# Supplementary Note: Interface Edits in a Nanobody Modelled Against a GNAT-Family N-Acetyltransferase

## The target and its site

The target was a GNAT-family N-acetyltransferase from Bacillales, possibly one domain of the full protein. Enzymes of this family transfer an acetyl group from acetyl-coenzyme A to an acceptor molecule. The binder was a nanobody, a single antibody domain that reaches its target mainly through three loops, CDR1 to CDR3. Both the structures and the binding effects described here were computed; nothing was measured.

Target sequence: MNQLDDLYEPNWENTANKLMEYHVEALFVHDQHSRLLTINENLGPTVPAPAFFLGRTIDGKAVCRFRYDVADKTATRLQELSLEEPSISEFPAKPKYFAEYMALLHGQQYTMGPCYFVPRKVTPSLQVKSLTRENAANWLPHDFEWLIRELDVSQPCVALVHQNRAVSICRSVRITNFAHEAGIETLKEYRGNGFAPAVVAAWAIAVRKLGCLPLYSTLAENHSSQSVASKLGLAYYGSNFTIA

Starting binder sequence: EVQLVESGGGLVQPGGSLRLSCAASGRTFLIDRMAWFRQAPGQEREFVAGISWSIDLPLYADSVRGRFTNSRDNSKNTLYLQMNSLRAEDTAVYYCAAALRRTTPRGNVLLNMDYWGQGTLVTVSS

Computed backbone of the complex, before any changes:
Amino acid sequence: MNQLDDLYEPNWENTANKLMEYHVEALFVHDQHSRLLTINENLGPTVPAPAFFLGRTIDGKAVCRFRYDVADKTATRLQELSLEEPSISEFPAKPKYFAEYMALLHGQQYTMGPCYFVPRKVTPSLQVKSLTRENAANWLPHDFEWLIRELDVSQPCVALVHQNRAVSICRSVRITNFAHEAGIETLKEYRGNGFAPAVVAAWAIAVRKLGCLPLYSTLAENHSSQSVASKLGLAYYGSNFTIA
Amino acid sequence: EVQLVESGGGLVQPGGSLRLSCAASGRTFLIDRMAWFRQAPGQEREFVAGISWSIDLPLYADSVRGRFTNSRDNSKNTLYLQMNSLRAEDTAVYYCAAALRRTTPRGNVLLNMDYWGQGTLVTVSS
């Protein structure tokens, strides 16, 4: 095994559909028939899942999920169309069959965005602190006071402390047996200083120590989060798309 | 209920190899993930290797990557850990663990595992 293999997960391009399956399993709670029930929230009220999830991948193998109330005939048709979606090499094109998906579901709202995996080679450029319920009061400014409620269930949670204040945080916002999704918050005054990349990198190391994959996804219109992915050299594996 | 039985531990010299087995029985159709953890004396239990039962993408701790190989035999509901190039620091009790598929949001479960075997001792000593 050469040095480049140690920096990157070997064959991740050939496993993009498996990464996409981990992603959708992290985003949503599924029933025993793999139908979507709710958003996978660590804390707070139950929120319904979208009617349709489509994950397009760089290996060309799409991943679909359907909410429990989507008729089997409709789900079959959606899945048939998804098999003809082309592979993607970069985000953010709409699906080839966007109009057909919207029509079949009578959809009014959709989301889409790029999906990344944090490679082993990604390390923090700055020192960060792990936040726990016991130490958070030492660091959290008023703007992040809400985080205290989540700390027991949104772990790992790491922060960059600047002038005795946590100015950027990354914590797990979707958690499964296999994968965690990153949730990032940076104080407005401190954006653009390399703080978000540092906390994402440190968070990913902590997630891997639990034996889980560190995943990072964002919306097509969230250019700040996409900039973090670019600065870190995160591994793009696909694009998600949902219809409410 | 799922039952997990580990085997294959023992005494081995540095540089040697062992293969651990974990046989799962009971309501195994509920299993979502199986994994190996280890605990050395005076240390916290740590993740070693894991595999999704449905997706088949193995994961490894950095300390064992390239030396240990996780694999499974679905026909026997058995998880294997091939341990090569063993070192003194690999000495520990090795535990097999299983996590069930969740149909509700994440709960507070230790190391995200629902069932644990009794462990098998691996000693690496000259």

Residues were numbered sequentially along each chain as shown, not by an antibody scheme.

The site combined a helix carrying target Lys18, Glu21, Tyr22 and Glu25 with a second patch around target Asn177, Phe178, Leu210 and Gly211. In the starting model, binder Asp32 and Arg33 (CDR1) hydrogen-bonded at the second patch, Asp32 to Asn177 and Arg33 to the backbone of Asn177 and Gly211. Binder Ile55 and Leu57 (CDR2) lay against the helix. Binder Ala99, Leu100 and Arg102 (CDR3) met Asn177, and framework Asp62 formed a salt bridge with target Arg120.

Each mutant below was compared with the reference, meaning the best design up to that point.

## The loops around Asn177 and Phe178

The first mutant carried glycine in place of Ser52, in CDR2. Taken on its own, this edit appeared to be neutral for predicted binding, and the starting design remained the reference. Ser52 had rested on target Phe178, whereas Gly52 only grazed it. The modelled pose also shifted, costing Ile55 its contacts with Lys18 and Glu21, and Asp56 its backbone hydrogen bond to Lys18. The contacts do not show what made up for these losses.

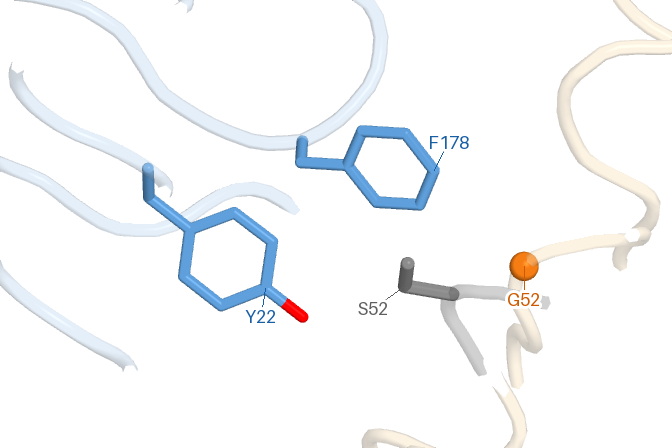
Glycine (orange) in place of Ser52 (gray) on the binder, near target Tyr22 and Phe178 (blue). The close-ups each come from a single predicted structure, whose polar contacts are dashed; some don't hold up in repeat predictions, and the text doesn't count them.

The next mutant combined proline in place of Leu57 (CDR2) with leucine in place of Thr104 and proline in place of Arg106 (both CDR3). Its predicted affinity for the target was far lower than that of the reference, which stood unchanged. Leu57 had packed against target Thr15, Lys18 and Tyr22, and Arg106 against Ile175, while Thr104 had made only slight contact with Val29. The model gave no reliable placement for the mutant, so its new contacts could not be read. Proline restricts the backbone, which may have disturbed one or both loops, but the three edits were not separated.

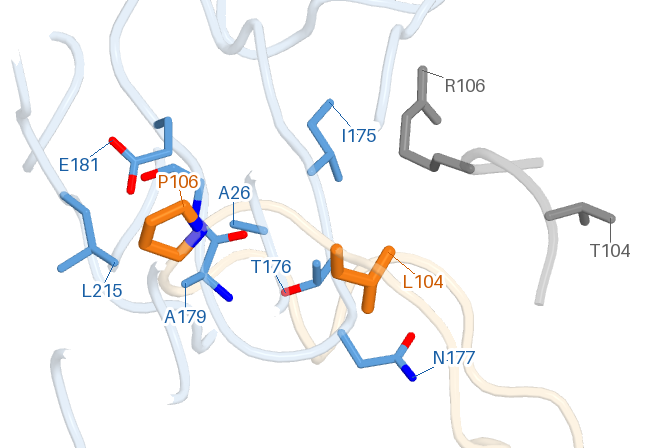
Proline in place of Arg106 and leucine in place of Thr104, laid onto the earlier design's pose near target Ile175, Thr176 and Asn177.

A single edit followed in CDR3: leucine in place of Ala99. Within the binder, this change greatly decreased the predicted affinity for the target, and it was not kept. The small Ala99 side chain had sat directly on target Asn177. With leucine there, no dependable pose emerged. The likeliest reading is that the space beside Asn177 was too tight for the larger side chain.

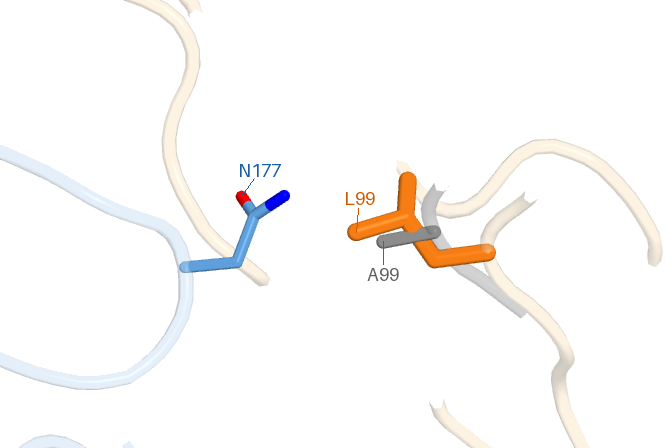
Leucine in place of Ala99, beside target Asn177.

## CDR1 and CDR2 across the two patches

Lysine in place of Ser54, in CDR2, was the sole edit of the next mutant. Taken on its own, it appeared to favor binding in the predictions, and the mutant became the new reference. Ser54 had made no lasting contact with the target. Lys54 formed a salt bridge with target Glu25, and Pro105 in CDR3 gained a contact with Asn42. The gain plausibly came from placing a positive charge beside an acidic residue that Ser54 had left unused.

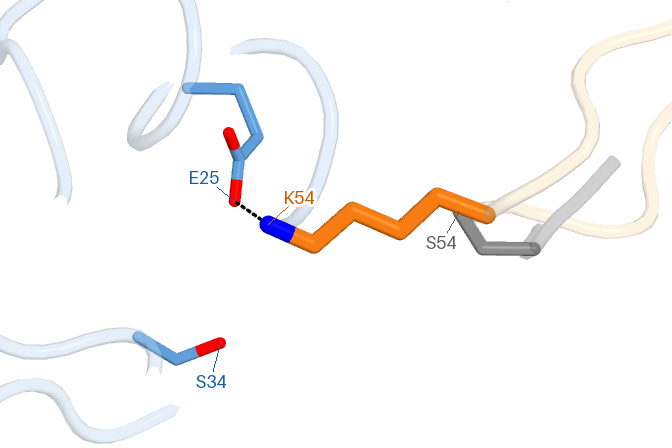
Lysine in place of Ser54, near target Glu25 and Ser34.

Another mutant paired isoleucine in place of Arg33 (CDR1) with phenylalanine in place of Ser52 (CDR2). Compared with the reference, its predicted affinity was much lower, and neither edit was carried forward. Arg33 had used its side chain to hydrogen-bond to the backbone of target Asn177 and Gly211, and Ser52 had touched Phe178. The mutant settled into no trustworthy pose. Isoleucine cannot make the hydrogen bonds of Arg33, a probable part of the loss, though the bulkier Phe52 may have contributed.

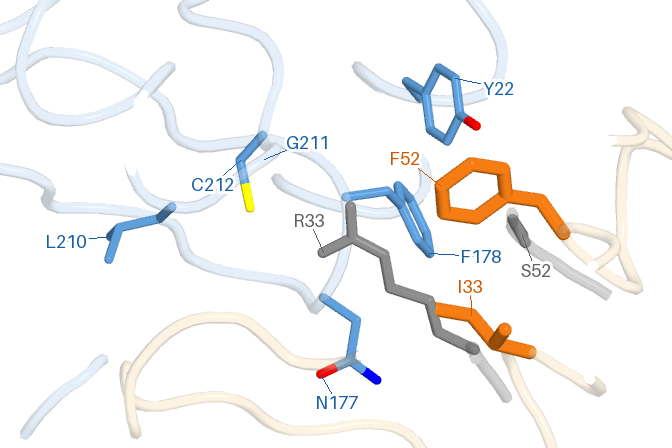
Isoleucine in place of Arg33 and phenylalanine in place of Ser52, near target Asn177, Phe178 and Gly211.

CDR1 and CDR2 changed together again, with isoleucine in place of Asp32 and phenylalanine in place of Leu57. Within the binder, this pair of changes decreased the predicted affinity for the target, so the reference stayed as it was. Ile32 still lay on target Phe178 but lost the hydrogen bond of Asp32 to Asn177. Phe57 reached Lys18, Leu19, Tyr22 and Leu213, yet the backbone hydrogen bond from position 57 to Tyr22 disappeared. The pose moved, and Leu100 and Arg102 also lost their hydrogen bonds to Asn177. Losing polar contacts there may have outweighed the added packing, but the edits' effects cannot be divided.

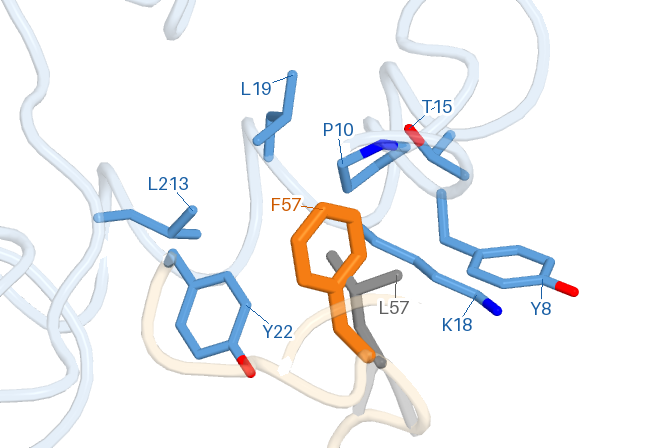
Phenylalanine in place of Leu57, near target Lys18, Leu19, Tyr22 and Leu213.

## CDR2 against the helix

The following mutant had lysine in place of Ile55, in CDR2. Taken on its own, this edit appeared to disfavor binding strongly in the predictions, and it was dropped. Ile55 had nestled against target Lys18, Glu21 and Tyr22. Lys55 instead formed a salt bridge with Glu25, while neighboring Lys54 lost its own. The hydrogen bonds of Asp56 to Lys18 and Arg102 to Asn177 vanished too. It seems that hydrophobic packing was given up for a charge pair the reference already had.

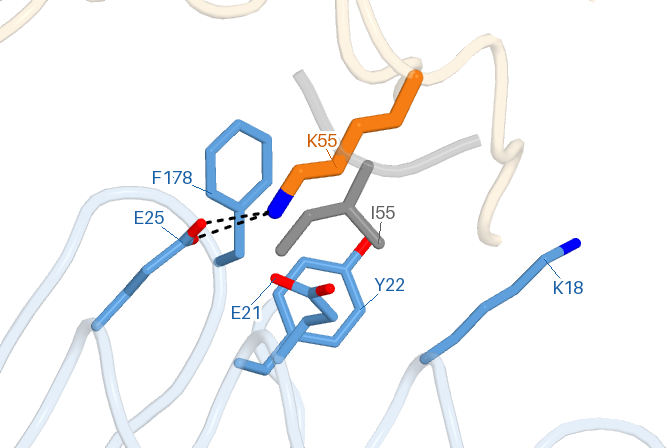
Lysine in place of Ile55, near target Lys18, Glu21, Tyr22 and Glu25.

Three edits came next: isoleucine in place of Lys54 and methionine in place of Leu57, both in CDR2, and lysine in place of Arg102 in CDR3. The predicted affinity was far below that of the reference, which was retained. Ile54 had no lasting contact, so the salt bridge with target Glu25 was gone. Met57 preserved the contacts of Leu57 with Lys18 and Tyr22 and added Leu7. Lys102 lost the hydrogen bond of Arg102 to Asn177, and the pose shifted. The missing polar contacts offer a plausible explanation, without showing which edit mattered most.

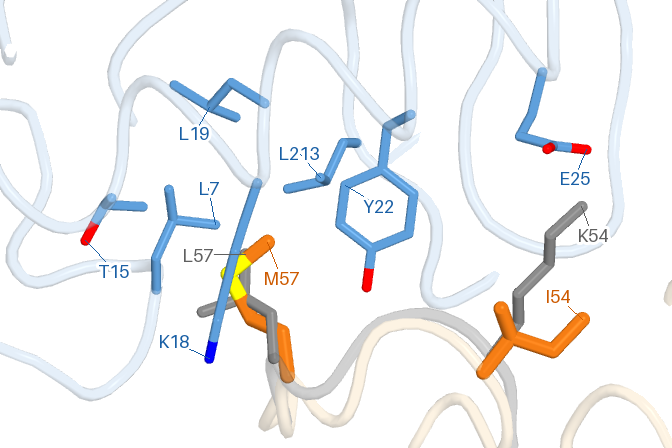
Isoleucine in place of Lys54 and methionine in place of Leu57, near target Leu7, Lys18, Tyr22 and Glu25.

Position 55 then received threonine in place of Ile55. Within the binder, this change decreased the predicted affinity for the target, and Ile55 was kept. Thr55 gained hydrogen bonds to target Lys18 and Tyr22 and still touched Tyr22, but no longer packed on Lys18 or Glu21. Asp56 lost its backbone hydrogen bond to Lys18, and Pro105 moved from Asn42 to Val29. The smaller, more polar side chain probably filled this surface less well.

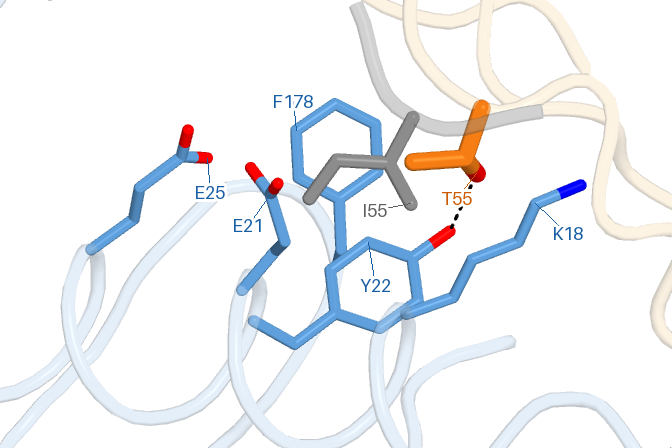
Threonine in place of Ile55, near target Lys18, Glu21 and Tyr22.

The next mutant held arginine in place of Lys54 (CDR2) and arginine in place of Leu100 (CDR3). Taken together, the edits appeared to disfavor binding in the predictions, and the reference did not change. Arg54 kept the salt bridge with target Glu25, and Arg100 kept the backbone hydrogen bond to Asn177. Elsewhere the pose shifted: Asp32 lost its hydrogen bond to Asn177, and Arg102 exchanged its own for one to the backbone of Ile175. The edited positions' direct contacts therefore do not explain the result.

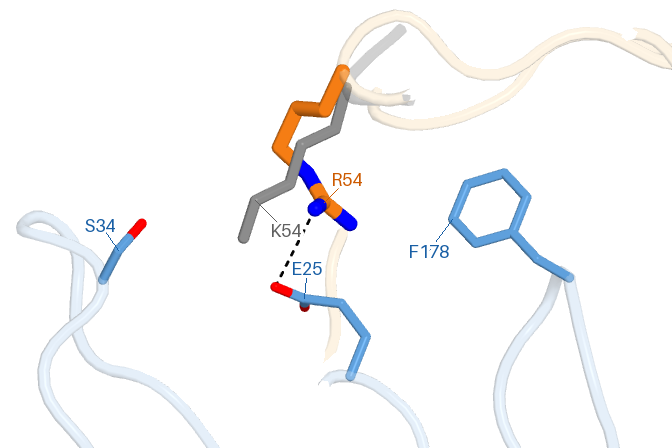
Arginine in place of Lys54, near target Glu25, Ser34 and Phe178.

Histidine in place of Asp32 (CDR1) was then joined with isoleucine in place of Leu57 (CDR2). The predicted affinity was much lower than the reference's, so both edits were set aside. His32 stayed on target Phe178 without the hydrogen bond to Asn177. Ile57 still packed on Lys18 and Tyr22 but lost the backbone hydrogen bond to Tyr22. In the shifted pose, Lys54 parted from Glu25, and Leu100 and Arg102 from Asn177; Arg101 gained contacts with His30 and Ser34. Broad loss of polar contacts fits the outcome, but the two edits were not isolated.

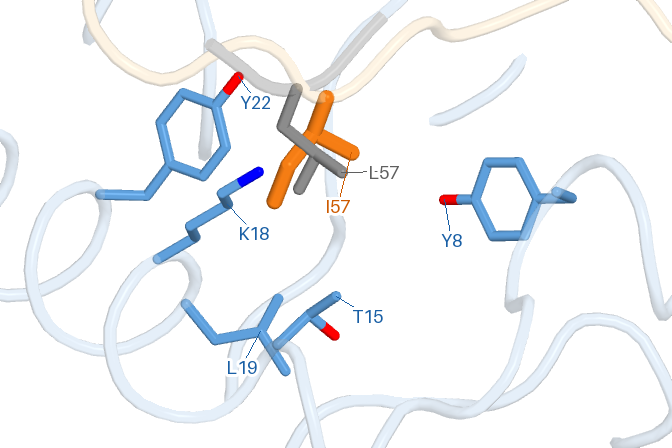
Isoleucine in place of Leu57, near target Thr15, Lys18, Leu19 and Tyr22.

## CDR1 at the Asn177 patch

The next mutant had lysine in place of Arg33 (CDR1) and leucine in place of Val109 (CDR3). Within the binder, this pair of changes increased the predicted affinity for the target, and both entered the new reference. Lys33 retained the side-chain hydrogen bonds to the backbone of target Asn177 and Gly211, and packed on Phe178 as well as Asn177. Position 109 had no lasting target contact before or after. Lysine evidently preserved the polar role of arginine here, but how much each edit added is unknown.

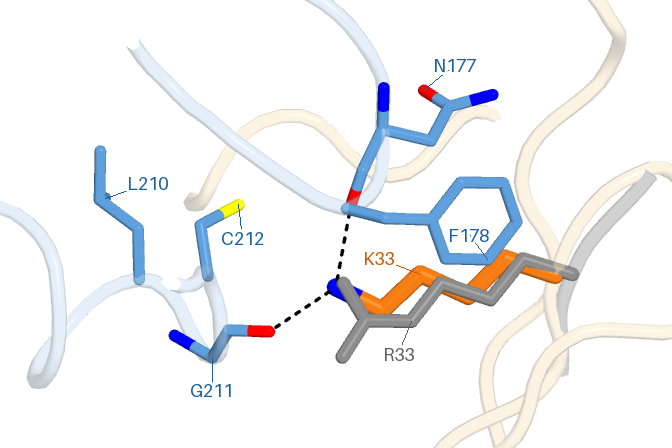
Lysine in place of Arg33, near target Asn177, Phe178 and Gly211.

A triple mutant placed tyrosine at Asp32 (CDR1), threonine at Ile51 and serine at Ile55 (both CDR2). Taken together, these edits appeared to disfavor binding strongly in the predictions, and none was adopted. Asp32 had hydrogen-bonded to target Asn177, Ile55 had covered Lys18, Glu21 and Tyr22, and Ile51 had only skimmed Phe178. No pose could be relied on for the mutant. Loss of the hydrophobic side chain at position 55 may have contributed, though the edits were not tested apart.

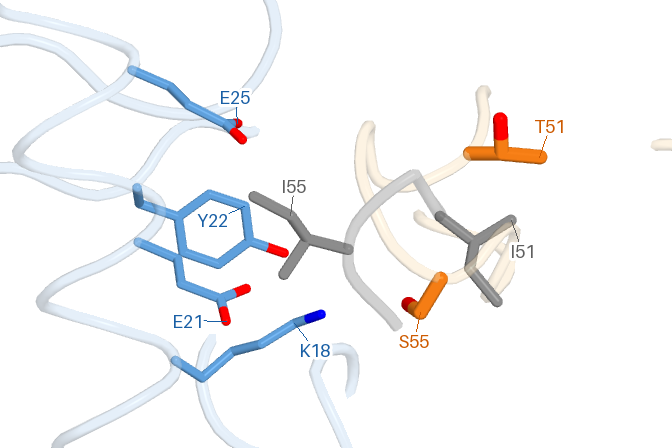
Serine in place of Ile55 and threonine in place of Ile51, near target Lys18, Glu21, Tyr22 and Glu25.

## CDR2 and CDR3 beside Glu25

Glycine in place of Ser52 returned, now with glutamate in place of Asp56 (CDR2) and lysine in place of Arg101 (CDR3). The predicted affinity was higher than that of the reference, and all three edits were carried forward. Gly52 made only light contact with target Tyr22 and Phe178. Glu56 kept the backbone hydrogen bond to Lys18, and Lys101 kept the salt bridge of Arg101 with Glu25. Leu57 gained Leu213, Pro58 gained Glu9 and Leu59 gained Phe178, while Pro105 lost Asn42 and Val153. The extra CDR2 packing may underlie the improvement, which cannot be assigned to any one edit.

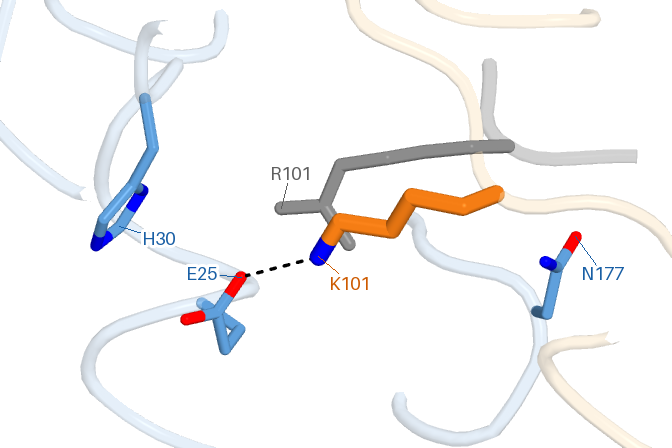
Lysine in place of Arg101, near target Glu25, His30 and Asn177.

Another mutant restored arginine in place of Lys101 and put leucine in place of Arg106, both in CDR3. Within the binder, these changes left the predicted affinity for the target about the same, and the reference was kept. Arg101 lost the salt bridge with target Glu25 and merely brushed Asn177. Leu106, where Arg106 had lacked a steady contact, packed on Ile175, Thr176 and Asn177, and Asn108 gained Asp152. New packing may have offset the lost charge pair.

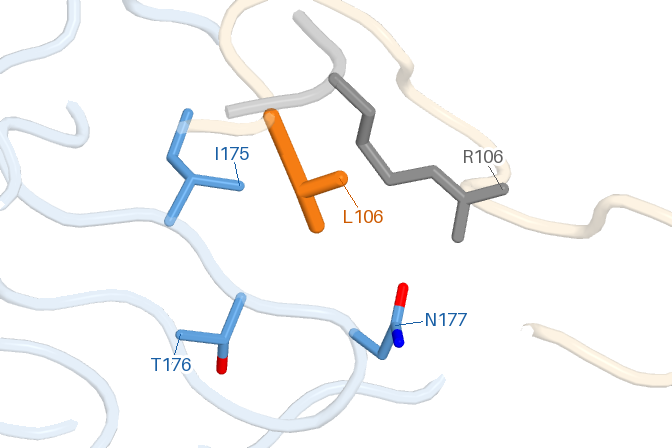
Leucine in place of Arg106, near target Ile175, Thr176 and Asn177.

## The assembled interface

The best design overall was therefore the mutant with Gly52, Glu56 and Lys101, which also carried Lys33, Lys54 and Leu109 from earlier rounds. Its predicted binding was far better than that of the starting design, and its modelled interface was confident.

Final binder sequence: EVQLVESGGGLVQPGGSLRLSCAASGRTFLIDKMAWFRQAPGQEREFVAGIGWKIELPLYADSVRGRFTNSRDNSKNTLYLQMNSLRAEDTAVYYCAAALKRTTPRGNLLLNMDYWGQGTLVTVSS

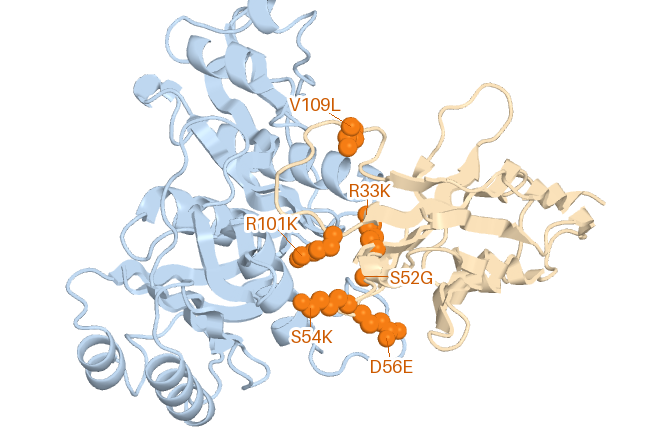
The whole final complex, with the target in pale blue, the binder in pale orange and the side chains changed from the start as orange spheres.

## What this target wants from a binder

The predictions favored a hydrophobic side chain at binder position 55, against target Lys18, Glu21 and Tyr22. This was the best-supported lesson: lysine and threonine each did worse alone, and serine failed in company. Leucine at position 57 served the same helix; proline, phenylalanine, methionine and isoleucine all appeared in weaker mutants, but never alone.

At the Asn177 patch, position 33 favored a long, positively charged side chain able to hydrogen-bond to the target backbone. Lysine or arginine filled that role, while isoleucine appeared only in a much weaker pair. Aspartate at position 32 supplied a hydrogen bond to Asn177, and its replacements all did worse, always alongside other edits. Position 99 needed to stay small, since leucine alone was strongly disfavored.

Target Glu25 rewarded a nearby positive charge. Lysine at position 54 helped by itself, and lysine at position 101 belonged to the best design. The charge was not sufficient, however: arginine at 54 kept the salt bridge within a weaker pair, and lysine at 55 gained one at the cost of packing. Glycine was tolerated at position 52, while phenylalanine there came only with a large predicted loss shared with another edit.

The things to avoid, then, are polar or charged replacements at position 55, bulk at position 99, and the loss of hydrogen bonding around Asn177. Framework Asp62, paired with target Arg120, was never varied, so its importance remains untested.